Minibinder mutations against an E2 ubiquitin-conjugating enzyme

The binder covered a surface of a eukaryotic E2 ubiquitin-conjugating enzyme formed mainly by its N-terminal helix and a neighbouring strand and loop, where hydrophobic side chains lie among polar and charged ones. All structures and outcomes here were predicted by computer, and none has been tested experimentally.

Target sequence: MASKPCLLRLQKEYQRLNKEPVPNISAEPRPNNILEWHFVINGPASTPYAGGQYHGKLLFPSDYPYKPPAIMMLTPNGRFNTNTRLCLSMSDFHPESWVPAWSVGTILNGVLSFMLESTPTVGSVEKSTAERQQLARASHAFNRKTALFREL

Starting binder, 89 residues: SKSLAELISDALTLATRLIERADRKIAEVEENGGSEAEKQFWKARRHKLRVVRYMVQLLAKAVDPNNEEEKQEFMELLRDILIALDGMQ

This is the structural model for those sequences.
């Protein structure tokens, strides 16, 4: 179960996201599990992801914010493998790089920034621009089939 | 100023009232065949209210009222929550 600091911080982060929405990004905790948040990234214009809708999740440890969350993409996107933990500087792969003051908004902006870069990392894939554009077009239908996406 | 117990009670009461209103609006839309956009608006609001209420309930059980730092942090958060809830009325 989440620690007291974790509960206080996640409630604070949720209020912050509702008050100050992040462009192209939304996130909601599951109704029955505040340690599991689901996010949606809308692919920015003039990128291979334009028009795409990319669902992923953050898995917060019970001692957040002292440890970083795990990050996963669920929607096929041509940049990151799905259903596997992403190796990013703000994820639980790099606790040495973690800054406890980073907001959920900052973490998710970081995910988008990494998505737009070509730099390989553990959990990334190499796909052509055309394949990424095809996945962007297919993303909405994929997400409609996901029960958790529909619930949120 | 209000006590912790009063802030908790106010937040839970207002969130519950707003959830009940959202429930009624959803039922009205479903009964009358209203738009999907209107239904999704109220469902999204109900979801956010349920999350806020659930987190307040968890914190109310977890926070030690004798730990002054935790108590004041929770009270500050509750005041912010009440401002947000008042804006939804």
């Amino acid at each position: 179960m989440a620690s007291k600091p974790c509960l206080l911080r996640l409630q604070k982060e949720y209020q912050r996201l509702n008050k100050e929405p992040v462009p192209n990004i939304s996130a909601e905790p599951r109704p029955n599990n505040i340690l599991e948040w689901h996010f949606v990234i809308n692919g920015p214009a003039s990128t291979p992801y334009a028009g795409g809708q990319y669902h992923g999740k953050l898995l917060f440890p019970s001692d957040y914010p002292y440890k970083p969350p795990a990050i996963m993409m669920l929607t096929p996107n041509g940049r990151f493998n799905t259903n596997t933990r992403l190796c990013l500087s703000m994820s639980d792969f790099h606790p040495e790089s973690w800054v406890p003051a980073w907001s959920v908004g900052t973490i998710l902006n970081g995910v988008l920034s990494f998505m737009l870069e070509s730099t390989p990392t553990v959990g990334s894939v190499e796909k052509s621009t055309a394949e990424r554009q095809q996945l962007a077009r297919a993303s909405h239908a994929f997400n409609r089939k996901t029960a958790l996406f529909r619930e949120l | 100023s209000k006590s912790l117990a009063e802030l908790i009670s106010d937040a839970l009461t207002l969130a519950t009232r707003l959830i009940e209103r959202a429930d009624r609006k959803i039922a009205e839309v479903e009964e009358n065949g209203g738009s999907e956009a209107e239904k999704q608006f109220w469902k999204a609001r109900r979801h956010k209210l349920r999350v806020v209420r659930y987190m307040v309930q968890l914190l109310a059980k977890a926070v030690d009222p004798n730990n002054e730092e935790e108590k004041q942090e929770f009270m500050e958060l509750l005041r912010d929550i009440l401002i947000a809830l008042d804006g939804m009325q």

The starting binder used its second and third helices. On helix 2, His47 and Lys48 met the target's Glu28, while a mostly hydrophobic face running from Val51 to Ala62 lay along the target's helix and loop. Helix 3 covered the side of the target's helix that carries Leu8, Lys12 and Gln15. Each step tested a mutation on the best design so far.

1. With the L58G mutation, the complex was predicted to form less readily. The binder's Leu58, on helix 2, had rested against the target's Leu7 and Ile34, whereas glycine only grazed Leu7. The binder's Tyr54 also left Ile34 for the target's Pro31 and Asn32. Removing the side chain probably left a hydrophobic patch poorly covered, and glycine may have loosened the helix as well. The starting design was kept.

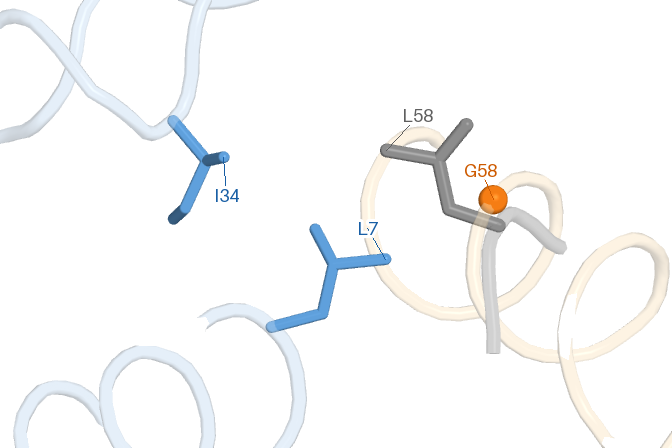
L58G is shown with the old side chain in gray, the new residue in orange and the target's Leu7 and Ile34 in blue. Each close-up shows one of several predicted models, with close polar atoms joined by dashes; some don't hold up in repeat predictions, and the text doesn't count them.

2. K48V was modelled as a strongly affinity-reducing change. The binder's Lys48 had made a salt bridge with the target's Glu28 and a hydrogen bond to its Asn18, linking the strand and the helix. With valine, the binder could no longer be placed reliably on the target. A short hydrocarbon side chain can make neither bond, which may explain the loss, and the mutation was dropped.

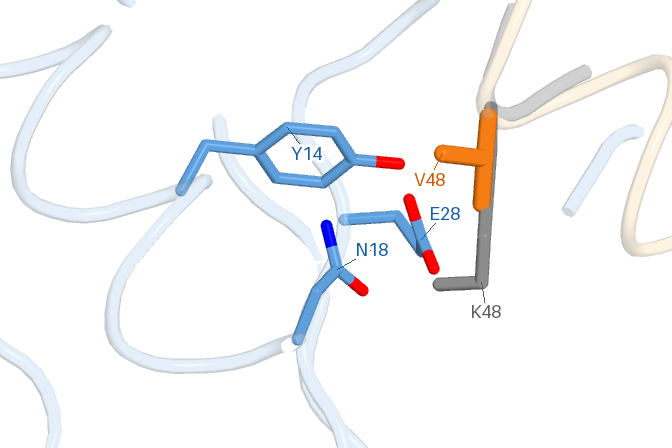
K48V is shown beside the target's Tyr14, Asn18 and Glu28.

3. With Y54T introduced, the predicted affinity held about steady. Tyr54, on the binder's helix 2, had leaned on Ile34 in the target's loop, and the smaller threonine only brushed Ile34 and Pro31. On helix 3, Leu77 picked up the target's Leu8, while Glu73 lost its salt bridge to Lys12. The ring seemed dispensable in this setting, but with nothing gained, tyrosine stayed.

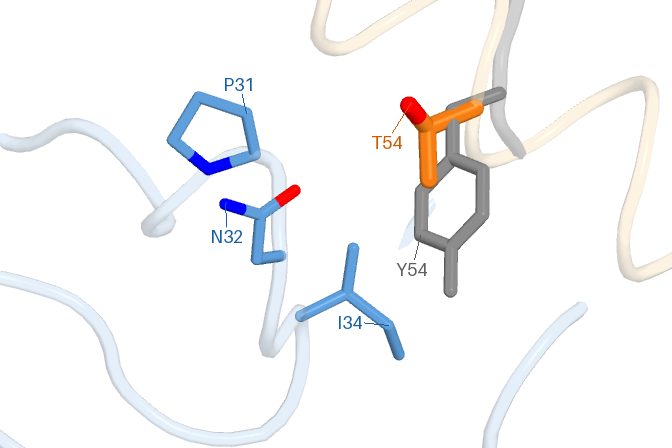
Y54T is shown with the target's Pro31, Asn32 and Ile34.

4. The computed outcome for K48E, against the best design so far, was a large loss. No dependable bound arrangement emerged. Where the binder's lysine had paired with the target's Glu28, glutamate would have brought two negative charges together. Repulsion may have contributed, but uncharged valine had also fared very badly, so the missing lysine bonds were the simpler explanation. Lys48 was retained.

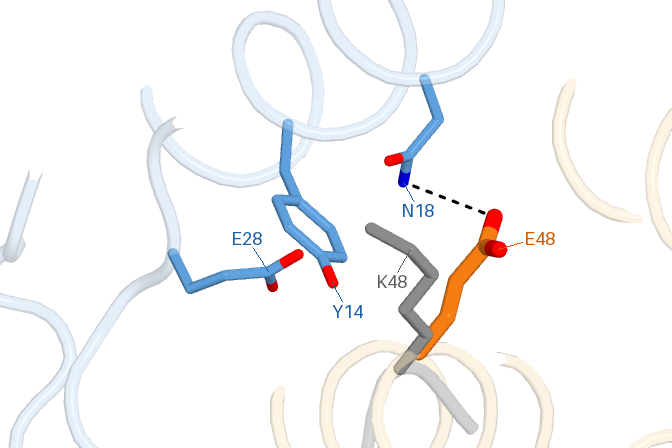
K48E is shown near the target's Tyr14, Asn18 and Glu28.

5. The M55Q variant, built from the best design so far, was predicted to be the weaker binder. Met55, midway along the binding face of helix 2, had lain against the target's Gln11 and Ile34. Glutamine kept both contacts and added a hydrogen bond to Gln11, but the binder's Tyr54 and Leu58 both came away from Ile34. An amide is costly to take out of water, and the new bond apparently did not repay that cost and the looser packing. The mutation was set aside.

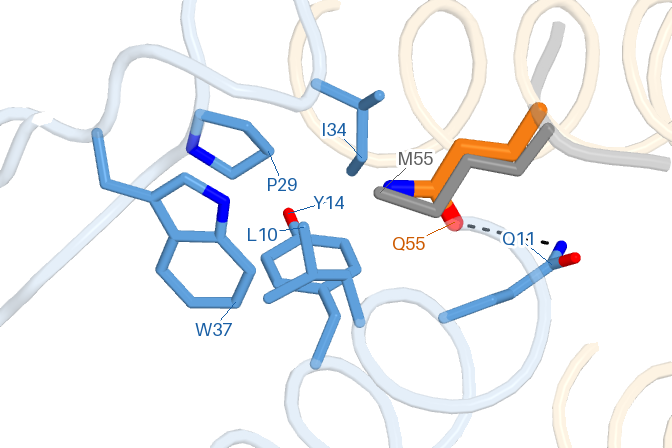
M55Q is shown among the target's Leu10, Gln11, Tyr14, Pro29, Ile34 and Trp37.

6. After L59V, the complex was expected to form about as readily as before. Leu59, on the binder's helix 2, had touched Leu7, Leu8 and Gln11 of the target's helix. Valine kept the leucines but fell short of Gln11. The binder's Leu58 also lost the target's Leu7, and its Glu70 lost a salt bridge to Lys4. Hydrophobic cover of the leucines seemed sufficient here, though valine offered no advantage and was not adopted.

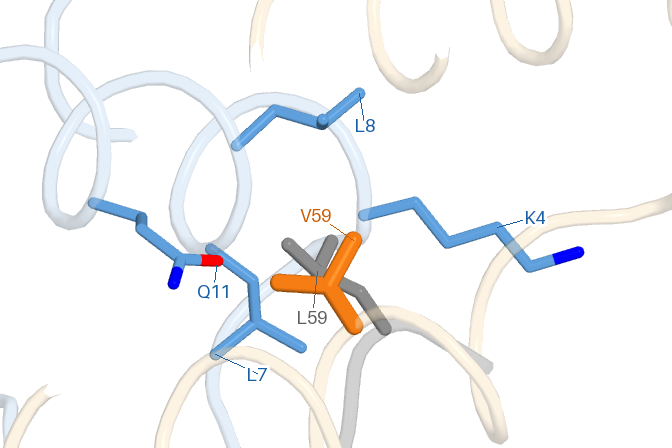
L59V is shown with the target's Lys4, Leu7, Leu8 and Gln11.

7. K48M was, by prediction, a change that sharply reduced affinity. Methionine is long, unbranched and comfortable in a helix, much like the binder's original lysine, yet it gave no trustworthy model of the complex. This suggested that reach and flexibility were insufficient without the charged amino group that engaged the target's Glu28 and Asn18. The starting design remained the best so far.

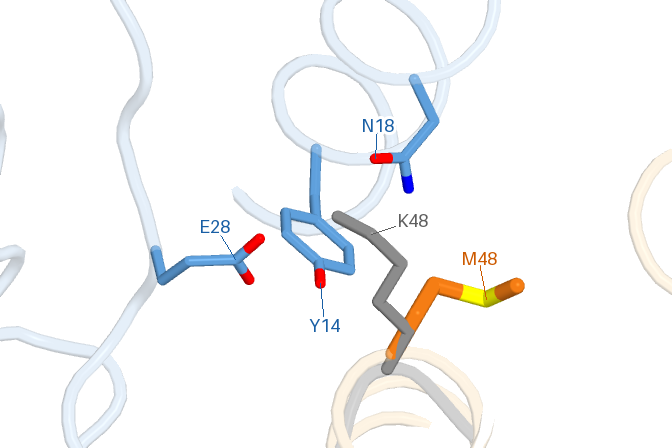
K48M is shown alongside the target's Tyr14, Asn18 and Glu28.

8. With K48W in place, the modelled affinity fell steeply. The binder's position on the target became too uncertain to assign contacts. Tryptophan offers a broad surface and a hydrogen bond donor, but no positive charge for the target's Glu28. Bulk appeared to be no substitute for the lysine's interactions, and the mutation was discarded.

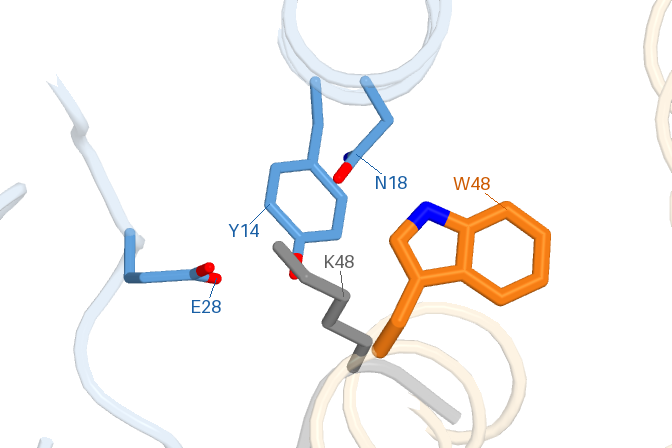
K48W is shown with the target's Tyr14, Asn18 and Glu28.

9. Compared with the best design so far, Y54F was a wash in predicted binding. Without its hydroxyl, the binder's ring lay against the target's Pro31 and Asn32 instead of Ile34, and the binder's His47 lost its hydrogen bond to Glu28. As with threonine, this part of the interface seemed able to adjust at little cost. Tyrosine again stayed.

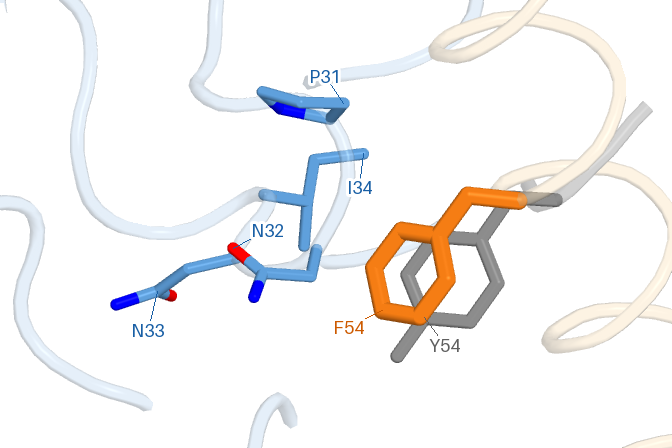
Y54F is shown beside the target's Pro31, Asn32, Asn33 and Ile34.

10. The M55F variant was made from the best design so far and was predicted to be the stronger binder. Phenylalanine kept methionine's contacts with the target's Gln11 and Ile34 and also reached Leu7, Leu10 and Tyr14, although the binder's Val52 gave up its own contact with Tyr14. The ring probably filled the hydrophobic space between the target's helix and loop more completely. A preference for nonpolar bulk would also fit the loss with glutamine. M55F was carried forward as the best design so far.

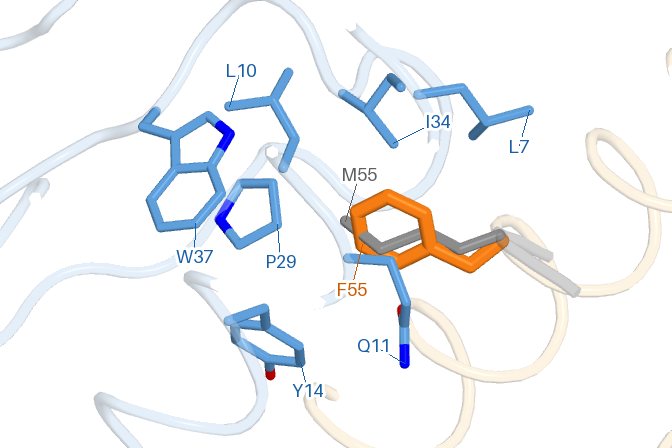
M55F is shown among the target's Leu7, Leu10, Gln11, Tyr14, Pro29, Ile34 and Trp37.

11. Upon Y54Q, the modelled complex formed less readily. In the Phe55 design, the binder's Tyr54 had sat against the target's Asn32 and Ile34 and hydrogen bonded to the Asn32 backbone. Glutamine kept only Ile34. The binder's Phe55 also lost the target's Leu7, while Val51 gained Pro31. Tyrosine may have mattered more now that it engaged the loop more fully, but threonine and phenylalanine had been tested only alongside Met55, so glutamine itself could also have been the problem. The mutation was not kept.

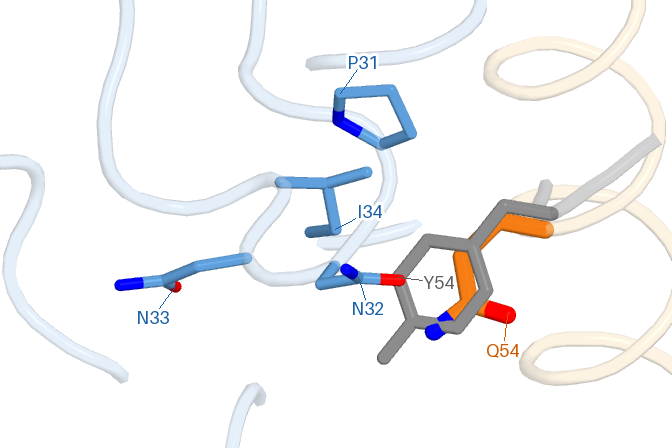
Y54Q is shown with the target's Pro31, Asn32, Asn33 and Ile34.

12. A84D was computed to be roughly affinity-neutral. Ala84, on the binder's helix 3, had scarcely reached the target's Gln15. Aspartate made a hydrogen bond to Gln15 and a salt bridge with Lys19, while the binder's Lys48 lost its packing against Glu28 but kept the salt bridge. At the rim of the interface, the new bonds probably did little more than replace bonds to water. Alanine was retained.

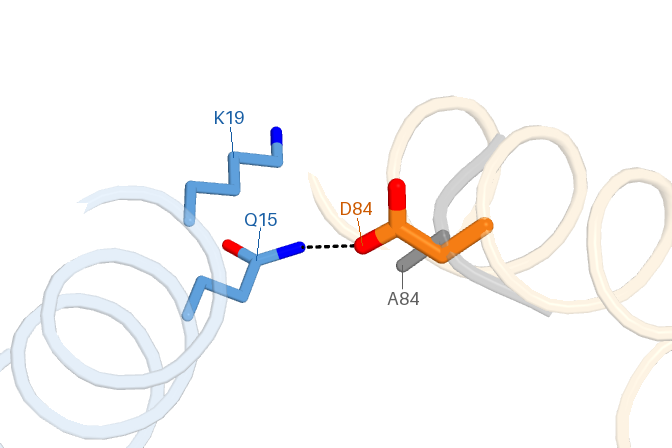
A84D is shown near the target's Gln15 and Lys19.

13. With K48L introduced, the predicted affinity dropped a long way. Leucine could not reproduce the lysine's bonds to the target's Asn18 and Glu28, and no credible binding mode was found. Because leucine favors helices, poor helix formation was an unlikely cause. Even with Phe55 present, the binder seemed to depend on this polar anchor, and Lys48 stayed.

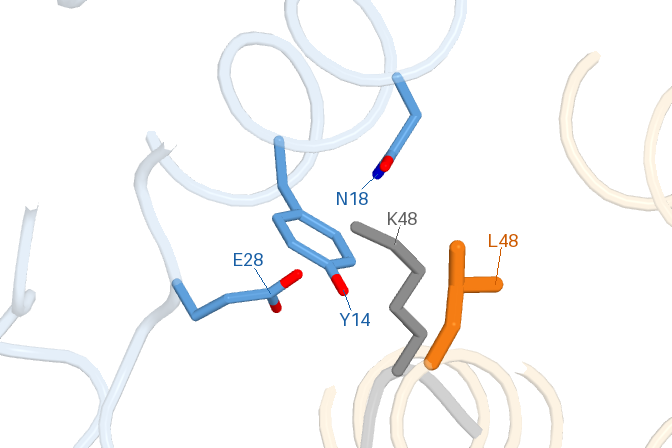
K48L is shown beside the target's Tyr14, Asn18 and Glu28.

14. The predicted outcome for H47F, relative to the best design so far, was a loss. His47, on the binder's helix 2, had lain against the target's Glu28 and Pro31 while hydrogen bonding to Glu28 and the backbone of Pro29. Phenylalanine preserved the packing and reached Leu152 but could make neither bond. Elsewhere, the binder's Val52 and Ile81 regained the target's Tyr14 and Gln15, while Phe55 and Ala62 lost packing against Leu7 and Lys4. The polar ring was probably the better match for this site, and histidine was kept.

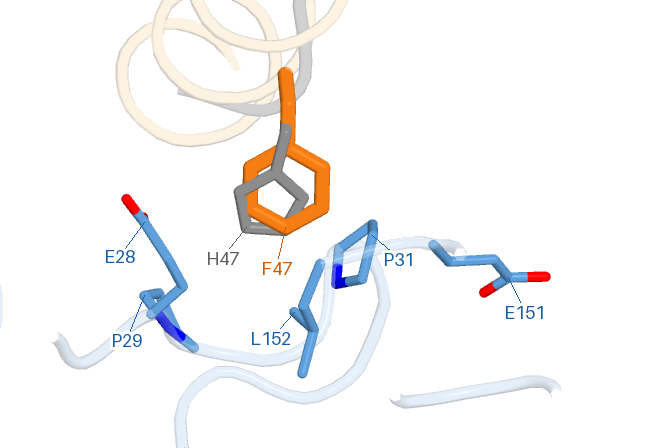
H47F is shown with the target's Glu28, Pro29, Pro31, Glu151 and Leu152.

15. The F74Y variant, built on the best design so far, was the stronger binder in the prediction. Tyrosine, on the binder's helix 3, rested on the target's Leu8 just as phenylalanine had. No hydrogen bond to the target appeared for the new hydroxyl, and the binder's Leu77 lost contact with Gln11, so the contacts did not explain the gain. F74Y was carried forward.

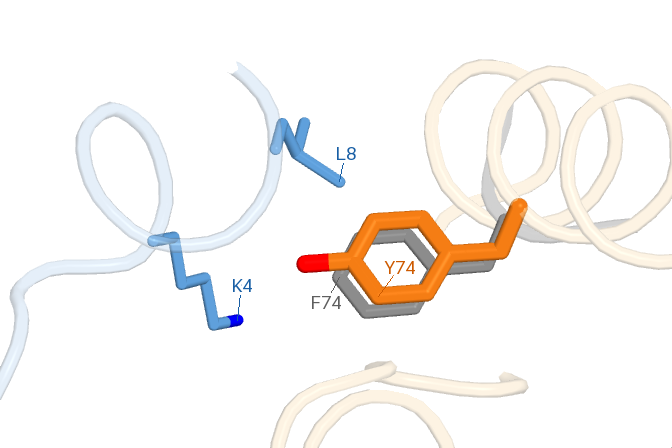
F74Y is shown with the target's Lys4 and Leu8.

The best design overall was M55F+F74Y. It was predicted to bind far better than the starting design, and its interface was modelled with confidence.

Final sequence: SKSLAELISDALTLATRLIERADRKIAEVEENGGSEAEKQFWKARRHKLRVVRYFVQLLAKAVDPNNEEEKQEYMELLRDILIALDGMQ

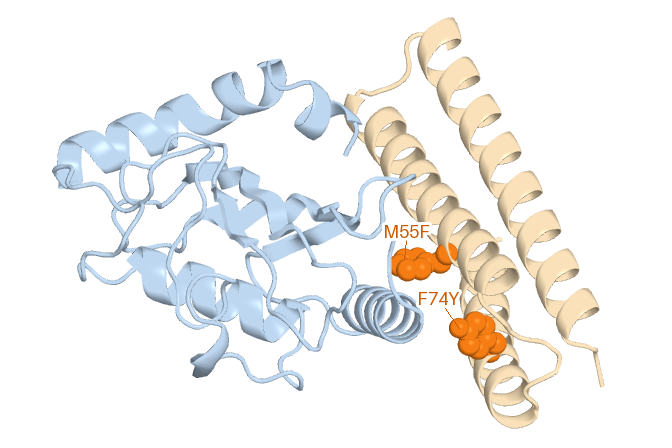
The whole final complex is shown with the target in pale blue, the binder in pale orange and the M55F+F74Y side chains as orange spheres.

Against this target, the predictions favored a hydrophobic centre with a polar anchor at one end, both carried by the binder's helix 2. The anchor was Lys48, bonded to the target's Glu28 and Asn18, and every replacement tried, whether acidic, aliphatic or aromatic, was very costly. Beside it, position 47 did better with hydrogen-bonding histidine than with phenylalanine. In the centre, the predictions favored a large nonpolar ring at 55, between the target's helix and Ile34, and leucine over glycine at 58. Position 59 tolerated a smaller hydrophobic residue. Position 54 accepted threonine or phenylalanine alongside Met55, but tyrosine did better than glutamine alongside Phe55.

On helix 3, tyrosine was favored over phenylalanine at 74, against the target's Leu8, for reasons that remained unclear. The predictions argued against removing the charge at 48 and against hollowing out the hydrophobic centre or making it polar. Extra polar bonds were no guarantee of better predicted binding, since they accompanied a loss at 55 and no clear change at 84.